Designing an antibody Fv against a DUF2087 domain-containing protein

The site on this DUF2087 domain-containing protein from Bacillota posed a mixed chemical problem. Its helices and loops placed acidic and basic side chains beside small polar groups and hydrophobic patches, so a binder had to cover nonpolar surface without stranding charges away from water.

Target sequence: MKEILKNFLDGNGVLTAFPAKRKMKLYALCYLAEKIGKDRVYSEAEINSLLCEWHSFGDPATLRRELYTHCFINRSPDGSKYRREQELPSVEELEKNYC

Starting design: VH: QVQLVQSGAEVKKPGASVKVSCKASGYTFTSYYMHWVRQAPGQGLEWMGRIIPENGITKYAPRLQDRVTMTRDTSTSTVYMELSSLRSEDTAVYYCARFSPVILRGRYYWGQGTTVTVSS VL: DVVMTQSPLSLPVTLGQPASISCKSSQSFADKDALQMFNWFQQRPGQSPRRLIYELSKLDSGVPDRFSGSGSGTDFTLKISRVEAEDVGVYYCMQKLYSPRTFGQGTRLEIK

Folding the sequences together gives this model.
């Protein structure tokens, strides 16, 4: 992920822009999902805070919604609880199945 | 009883380095991020960076990234912050602080502070 | 870096009277998710800082309800409804929406 995203990450591995093109966007979302614990339940604020650790442009809401829309995380019916999907796609799987 | 105990005060000359330790107890060391924040005399707080104790991944403030190194030793539950090429403006109290990796769980705890004095 | 500008820098207050501290951000907090990344810290004389308010307006554990936080966009306010002697110290706003996280320069609250 880091090598593919090198033009979108700073020296701290922080995402500096949300990619516009679908392929790069999916790599960025997968990268962010890797930072989310797979066996833990998060509140919305906890997910937003985690996303702010890994991006610099101040828009955790868009990133959270994109993660949800692309099924990297799921959400309880009332929106109060978030969980990461247990299995995330590899780079190869993203290239074959999503691009 | 969460405790963060820092190493003692240091006096350094310009151009030297300082390494401050922060020993954690009373909780699972790898479950929380450790941040470093400093405060120059009569000044406000400056965030320096943080380390993820589980894997050692760091994030540094851009102003300091060329001079700061953070490490940890999971066997002793200790985090280290090293600042090189010291200048007089690096004179400050240095705090380690346990922040939640998700930020909102658990209480924030701060070390007692370590005074670093840089004088010629 | 996002600049957080506090006013006043020094705030003498009579015991039992209200106090209000302003913090202005150089970058906007555009929505409710962004506002969750705004915090206040308190540093009593001779002590380490502690978190006072998180998620814009939520009181941290052990913080009395005479404290309140509010704001939107770039403008934020910490209020103390009735100042007590234990409230003496320096108050800092802090943002963690933009990287790196940054603090305001501090407001020193004193009893006059």
């Amino acid at each position: 992920m880091k090598e593919i995203l090198k033009n979108f990450l700073d020296g701290n591995g922080v995402l500096t822009a949300f990619p516009a093109k679908r392929k790069m966007k999916l790599y960025a979302l997968c990268y962010l999902a890797e930072k989310i614990g797979k066996d833990r339940v998060y509140s919305e604020a906890e997910i937003n805070s985690l996303l702010c650790e890994w991006h610099s442009f101040g828009d955790p809401a868009t990133l959270r919604r994109e993660l949800y829309t692309h099924c990297f995380i799921n959400r309880s019916p009332d929106g109060s609880k978030y969980r990461r999907e247990q299995e995330l796609p590899s780079v190869e799987e993203l290239e074959k199945n999503y691009c | 009883q969460v405790q963060l105990v820092q190493s003692g005060a240091e006096v350094k000359k310009p151009g030297a380095s300082v390494k401050v330790s922060c020993k954690a107890s009373g909780y699972t060391f790898t479950s929380y991020y450790m941040h470093w924040v400093r405060q120059a005399p009569g000044q406000g707080l400056e965030w320096m960076g943080r380390i993820i104790p589980e894997n050692g991944i760091t994030k540094y403030a851009p102003r300091l990234q060329d001079r700061v190194t953070m490490t940890r030793d999971t066997s002793t539950s200790t985090v280290y912050m090293e600042l090189s090429s010291l200048r007089s403006e690096d004179t400050a109290v240095y705090y380690c602080a346990r922040f939640s990796p998700v930020i909102l769980r658990g209480r924030y705890y701060w070390g007692q502070g370590t005074t670093v004095t840089v004088s010629s | 870096d996002v600049v957080m500008t506090q006013s006043p820098l020094s705030l003498p207050v009579t015991l039992g009277q209200p106090a209000s501290i302003s913090c202005k951000s150089s970058q906007s907090f555009a929505d409710k998710d962004a506002l969750q990344m705004f915090n206040w810290f308190q540093q009593r004389p001779g002590q380490s800082p502690r978190r006072l308010i998180y998620e814009l307006s939520k009181l941290d554990s052990g913080v009395p309800d005479r404290f309140s936080g509010s704001g939107s966009g770039t403008d934020f306010t910490l209020k103390i409804s009735r100042v007590e002697a234990e409230d003496v110290g320096v108050y800092y706003c802090m943002q963690k929406l933009y990287s790196p996280r940054t603090f305001g320069q501090g407001t020193r609250l004193e009893i006059k």

Every structure here was predicted, and each binding outcome was inferred from those models rather than measured. Numbering is sequential along each chain; H: and L: mark the binder's heavy and light chains, and unprefixed residues are the target's.

At the start, H:Arg50, H:Lys59 and L:Arg101 formed salt bridges with Glu53. CDR-H3 lay against Arg40, Tyr42, Ala45 and Glu46, CDR-L1 gathered around Asn48, and CDR-L3 followed the stretch from Ser56 to Pro60.

1. H:R105F/L:L97D greatly underperformed the starting design in silico. H:Arg105 had sat near the like-charged Arg40, and L:Leu97 had rested on Gly58 and Pro60. The variant could not be placed reliably on the target. Aspartate plausibly suited that nonpolar patch poorly, but neither replacement was isolated.

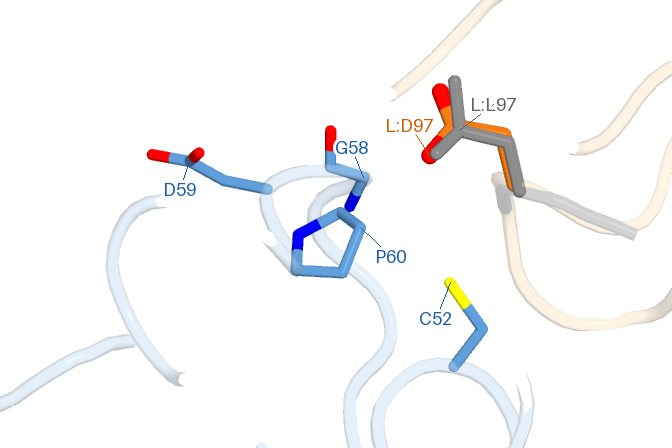
L:L97D overlaid on the earlier pose near Gly58, Asp59 and Pro60, with the old side chain gray, the new one orange and target residues blue. These views use one predicted model apiece and draw its polar contacts as dashes; only those that persist from model to model count as bonds in the text.

2. With H:R50K/H:P101L, predicted affinity fell sharply. H:Arg50 had paired with Glu53, whereas H:Pro101 had no consistent contact. No dependable binding mode emerged. Lysine kept the charge but lacked arginine's reach and broad hydrogen-bonding group, a possible cause.

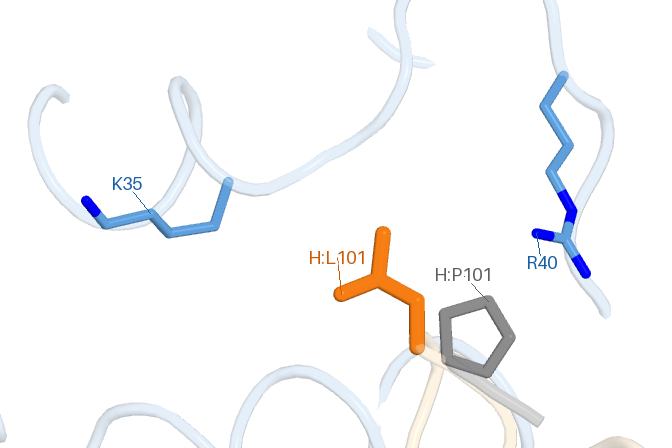
H:P101L overlaid on the earlier pose, with Lys35 and Arg40.

3. H:V102Q/L:L97S also brought a large fall in predicted affinity. H:Val102 had lain against Arg40 and Tyr42, its backbone hydrogen-bonded to Ser49. Making both it and L:Leu97 polar probably weakened hydrophobic packing, although the new complex was too uncertain to show this.

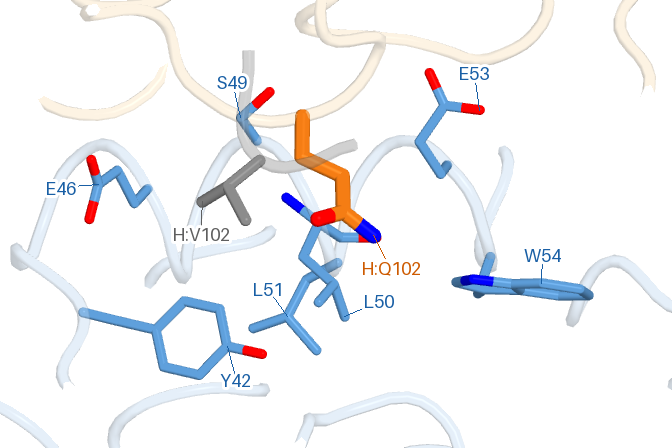
H:V102Q overlaid on the earlier pose, with Tyr42, Glu46, Ser49 and Leu50.

4. H:P101L/L:D31N outperformed the start in silico and became the best design so far. H:Leu101 reached Leu50 and Glu53, while neutral L:Asn31 grazed Ala61 and removed a negative charge near Asp59. Either added packing or reduced repulsion could have helped. Since leucine was tolerated here, H:R50K became the likelier problem in variant 2.

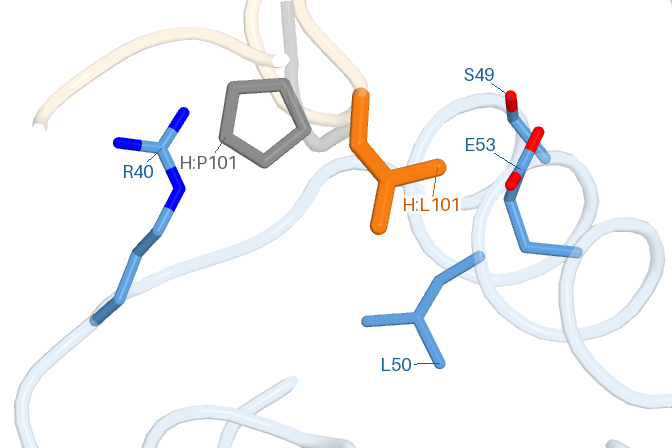
H:P101L with Arg40, Ser49, Leu50 and Glu53.

5. Predicted affinity fell steeply for L:L97I/L:S99N. Isoleucine still covered Gly58 and Pro60, and L:Asn99 exchanged serine's packing on Ser56 for a hydrogen bond to the His55 backbone. These modest shifts did not explain so large a loss.

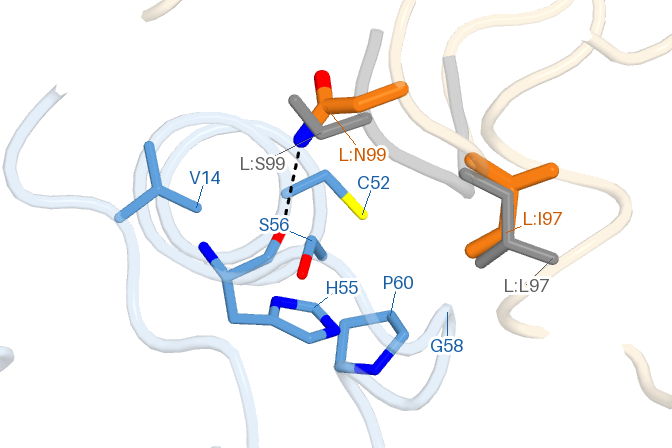
L:L97I/L:S99N with His55, Ser56, Gly58 and Pro60.

6. H:I52N/H:L101I underperformed by a wide margin in silico. H:Asn52 lost isoleucine's faint contact with Trp54, and H:Ile101 no longer met Leu50 or Glu53. Isoleucine branches closer to the backbone than leucine and may have fitted this loop position poorly.

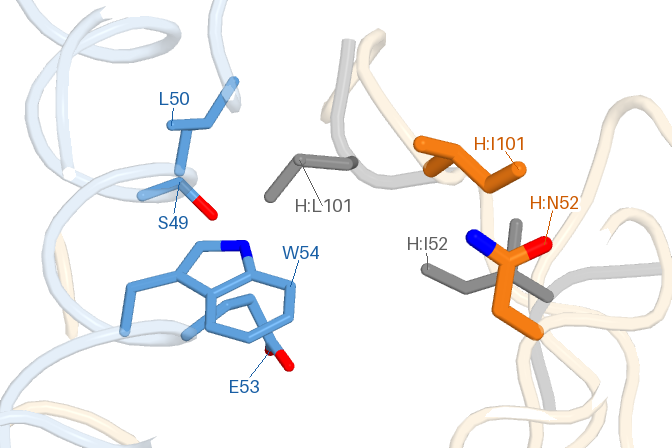
H:I52N/H:L101I with Ser49, Leu50, Glu53 and Trp54.

7. For H:I52M/H:L101E, predicted affinity fell. Methionine did not keep the light touch on Trp54, and H:Glu101 put a negative charge beside Glu53 where leucine had packed, suggesting repulsion. Glu53 also lost packing from H:Tyr33 while gaining it from H:Arg50.

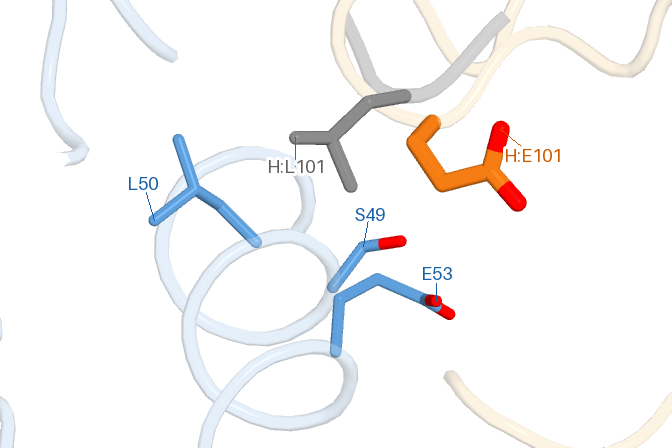
H:L101E with Ser49, Leu50 and Glu53.

8. H:L104V/L:K32Y underperformed the best design so far in silico. H:Leu104 had spanned Ala45, Glu46 and Ser49; the shorter valine reached only Glu46, adding a backbone hydrogen bond there. L:Tyr32 removed a positive charge near Arg64 but merely brushed Glu44, lysine's salt-bridge partner. The losses apparently outweighed the gains.

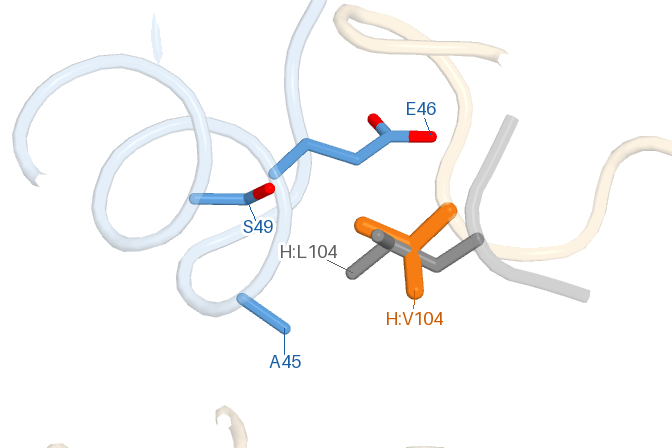
H:L104V with Ala45, Glu46 and Ser49.

9. A large fall in predicted affinity followed H:V102I/L:Y98Q. H:Ile102 kept Arg40 but lost Tyr42, L:Gln98 kept Gly58 but lost Phe57, and L:Ser99 came away from Ser56. Each replacement gave up contact with an aromatic residue, so either could have been responsible.

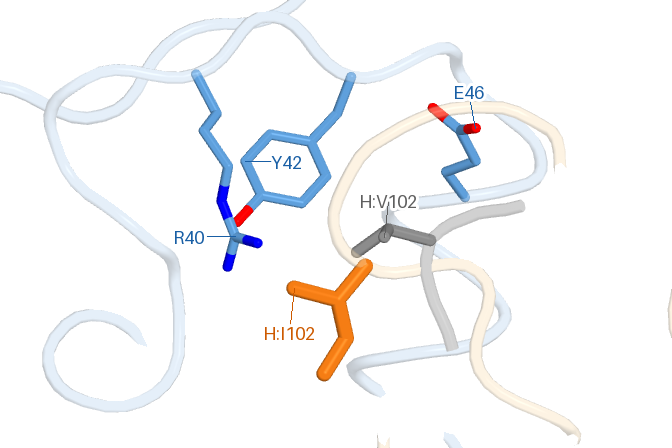
H:V102I with Arg40, Tyr42 and Glu46.

10. H:K59R/L:S99G left predicted affinity essentially unchanged and was not kept. Arginine preserved packing on Asn12 and Val14 and the hydrogen bond to the Glu53 backbone, but not the salt bridge. Glycine only skimmed Ser56. A new hydrogen bond from H:Tyr33 to Trp54 may have compensated, although another, from the H:Tyr60 backbone to Asn12, disappeared.

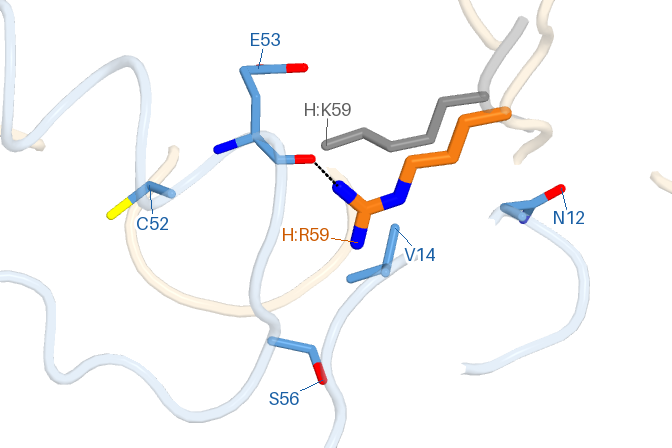
H:K59R with Asn12, Val14, Glu53 and Ser56.

11. With H:L101P/L:K96R, predicted affinity rose, and both replacements were carried forward. L:Lys96 had simply hydrogen-bonded to Ser49; arginine also packed against it, bonded to its backbone and formed a salt bridge with Glu53. The restored H:Pro101 now contacted Leu50 and Glu53 and made a backbone hydrogen bond to Ser49, while H:Val102 gained Leu50. Because proline had no stable contact at the start, its fit probably depended on the surrounding residues.

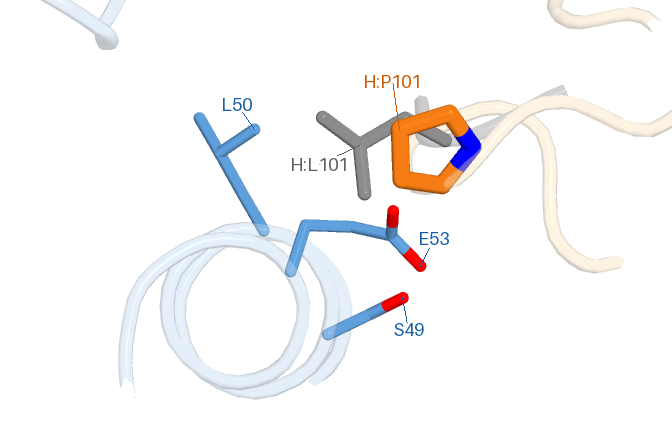
H:L101P with Ser49, Leu50 and Glu53.

12. H:F99Y/H:I103D outperformed variant 11 in silico and replaced it as the best design so far. H:Phe99 had grazed Glu53, whereas tyrosine grazed Ser49. H:Ile103 had lightly touched Arg40 and Glu46, and aspartate touched only the latter. Such marginal contacts did not account for the gain.

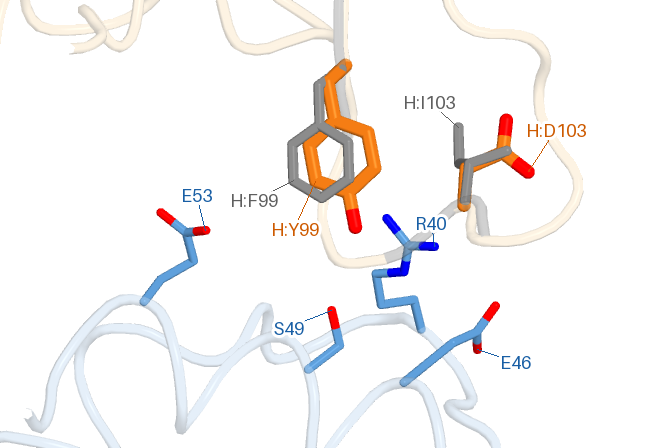
H:F99Y/H:I103D with Arg40, Glu46, Ser49 and Glu53.

13. H:D103R/L:M37S underperformed heavily in silico, and no trustworthy complex was obtained. H:Asp103 had been peripheral, but L:Met37 had stretched across Asn48, Ser49 and Cys52. Serine was probably too short to fill that space, though the charge reversal could also have contributed.

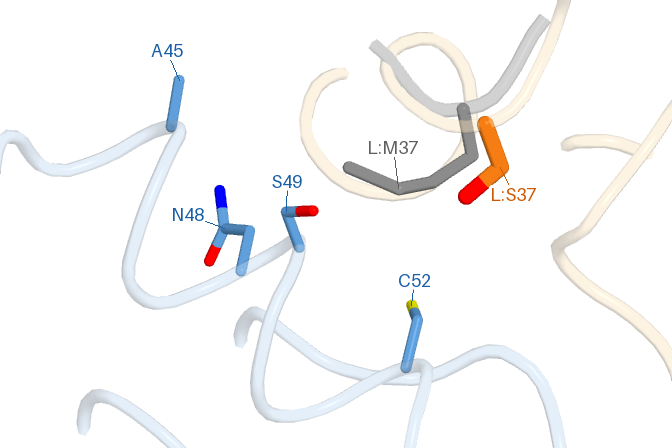
L:M37S overlaid on the earlier pose, with Ala45, Asn48, Ser49 and Cys52.

14. Predicted affinity held roughly level with H:L104I/L:Y98W, which was not adopted. Isoleucine retained Ala45, Glu46 and Ser49, and tryptophan retained Phe57 and Gly58, suggesting that similar side chains could serve at both positions. L:Arg96 lost its Glu53 salt bridge and its bond to the Ser49 backbone without an evident net cost.

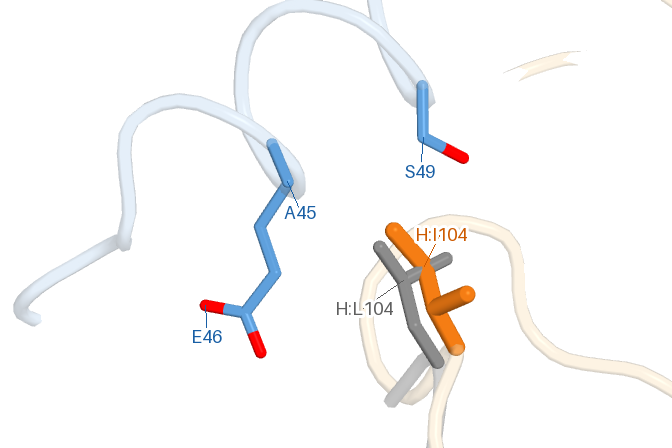
H:L104I with Ala45, Glu46 and Ser49.

15. H:R50H/H:L104H underperformed in silico. H:His50, shorter than arginine and mostly neutral, reduced the Glu53 salt bridge to a glancing contact. H:His104 hydrogen-bonded to Ser49 but gave up leucine's packing along the helix. The new bond seemingly did not repay those losses.

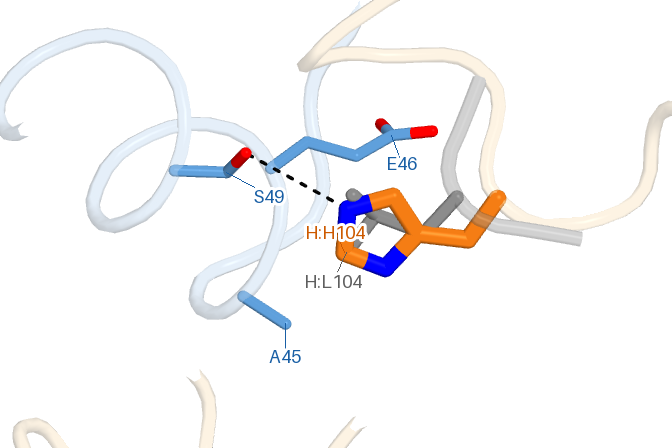
H:L104H with Ala45, Glu46 and Ser49.

16. Predicted affinity fell with H:L104W/L:Y98I. Like valine earlier, H:Trp104 engaged only Glu46, through packing and a backbone hydrogen bond. L:Ile98 lost Phe57, L:Ser99 lost Ser56, and L:Arg96 lost the same bonds as in variant 14. That variant had held level, which pointed to the missing packing as the likelier cause.

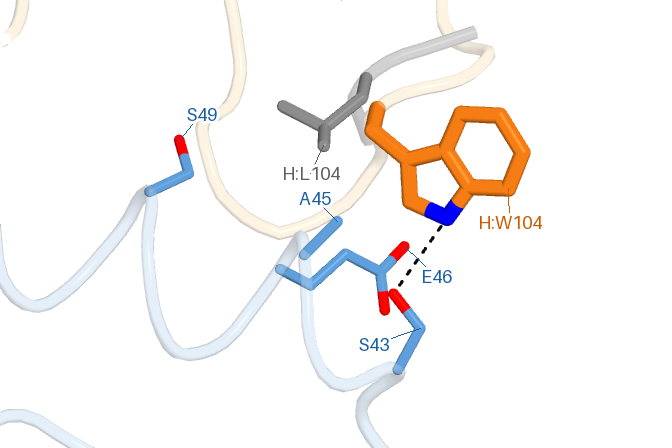
H:L104W with Ser43, Ala45, Glu46 and Ser49.

17. H:Y33F/H:I52Y underperformed severely in silico. H:Tyr33 had leaned on Glu53 and H:Ile52 on Trp54, but neither new residue held a contact. The H:Lys59 salt bridge to Glu53 and the H:Pro101 packing on Leu50 vanished too. The missing hydroxyl or the added bulk may have unsettled this whole region.

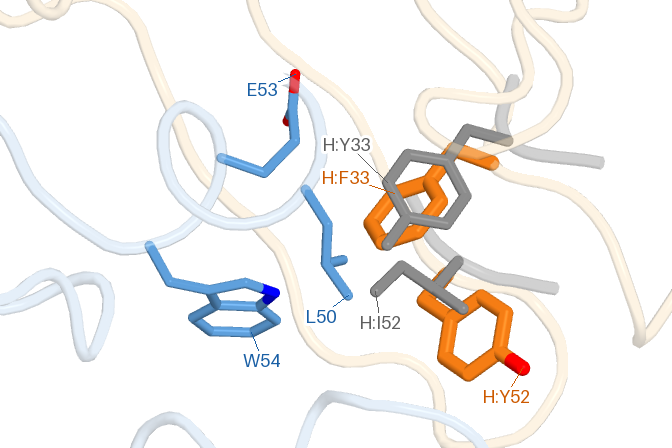
H:Y33F/H:I52Y with Leu50, Glu53 and Trp54.

The best design overall was variant 12, which differed from the start by H:F99Y/H:I103D/L:D31N/L:K96R. It far outperformed the starting design in silico, and its interface was predicted with confidence.

Final design: VH: QVQLVQSGAEVKKPGASVKVSCKASGYTFTSYYMHWVRQAPGQGLEWMGRIIPENGITKYAPRLQDRVTMTRDTSTSTVYMELSSLRSEDTAVYYCARYSPVDLRGRYYWGQGTTVTVSS VL: DVVMTQSPLSLPVTLGQPASISCKSSQSFANKDALQMFNWFQQRPGQSPRRLIYELSKLDSGVPDRFSGSGSGTDFTLKISRVEAEDVGVYYCMQRLYSPRTFGQGTRLEIK

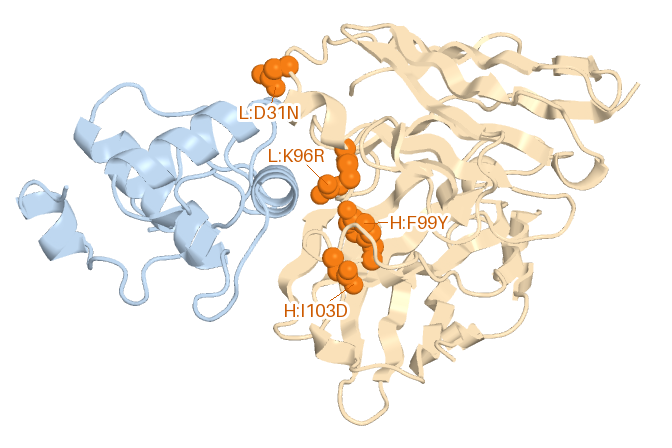
The whole final complex, with the target pale blue, the binder pale orange and side chains that differ from the start as orange spheres.

The predictions favored long basic side chains around Glu53, supplied by H:Arg50, H:Lys59, L:Arg96 and L:Arg101, with H:Tyr33 alongside and H:Ile52 on Trp54. Along the helix and its preceding loop, they favored closely fitted nonpolar residues: proline or leucine at H:101, valine at H:102, leucine or isoleucine at H:104 and methionine at L:37. The stretch from Phe57 to Pro60 suited leucine at L:97 and an aromatic ring at L:98. L:Lys32 and L:Asp33 complemented the charges of Glu44 and Arg64, while L:31 was neutral.

The predictions disfavored variants that put an acid beside Glu53, shortened H:Arg50, made packing residues polar or lost contact with Tyr42 or Phe57. Even pairs of conservative replacements could be costly. Because replacements always came in pairs, each single-position preference remained an inference.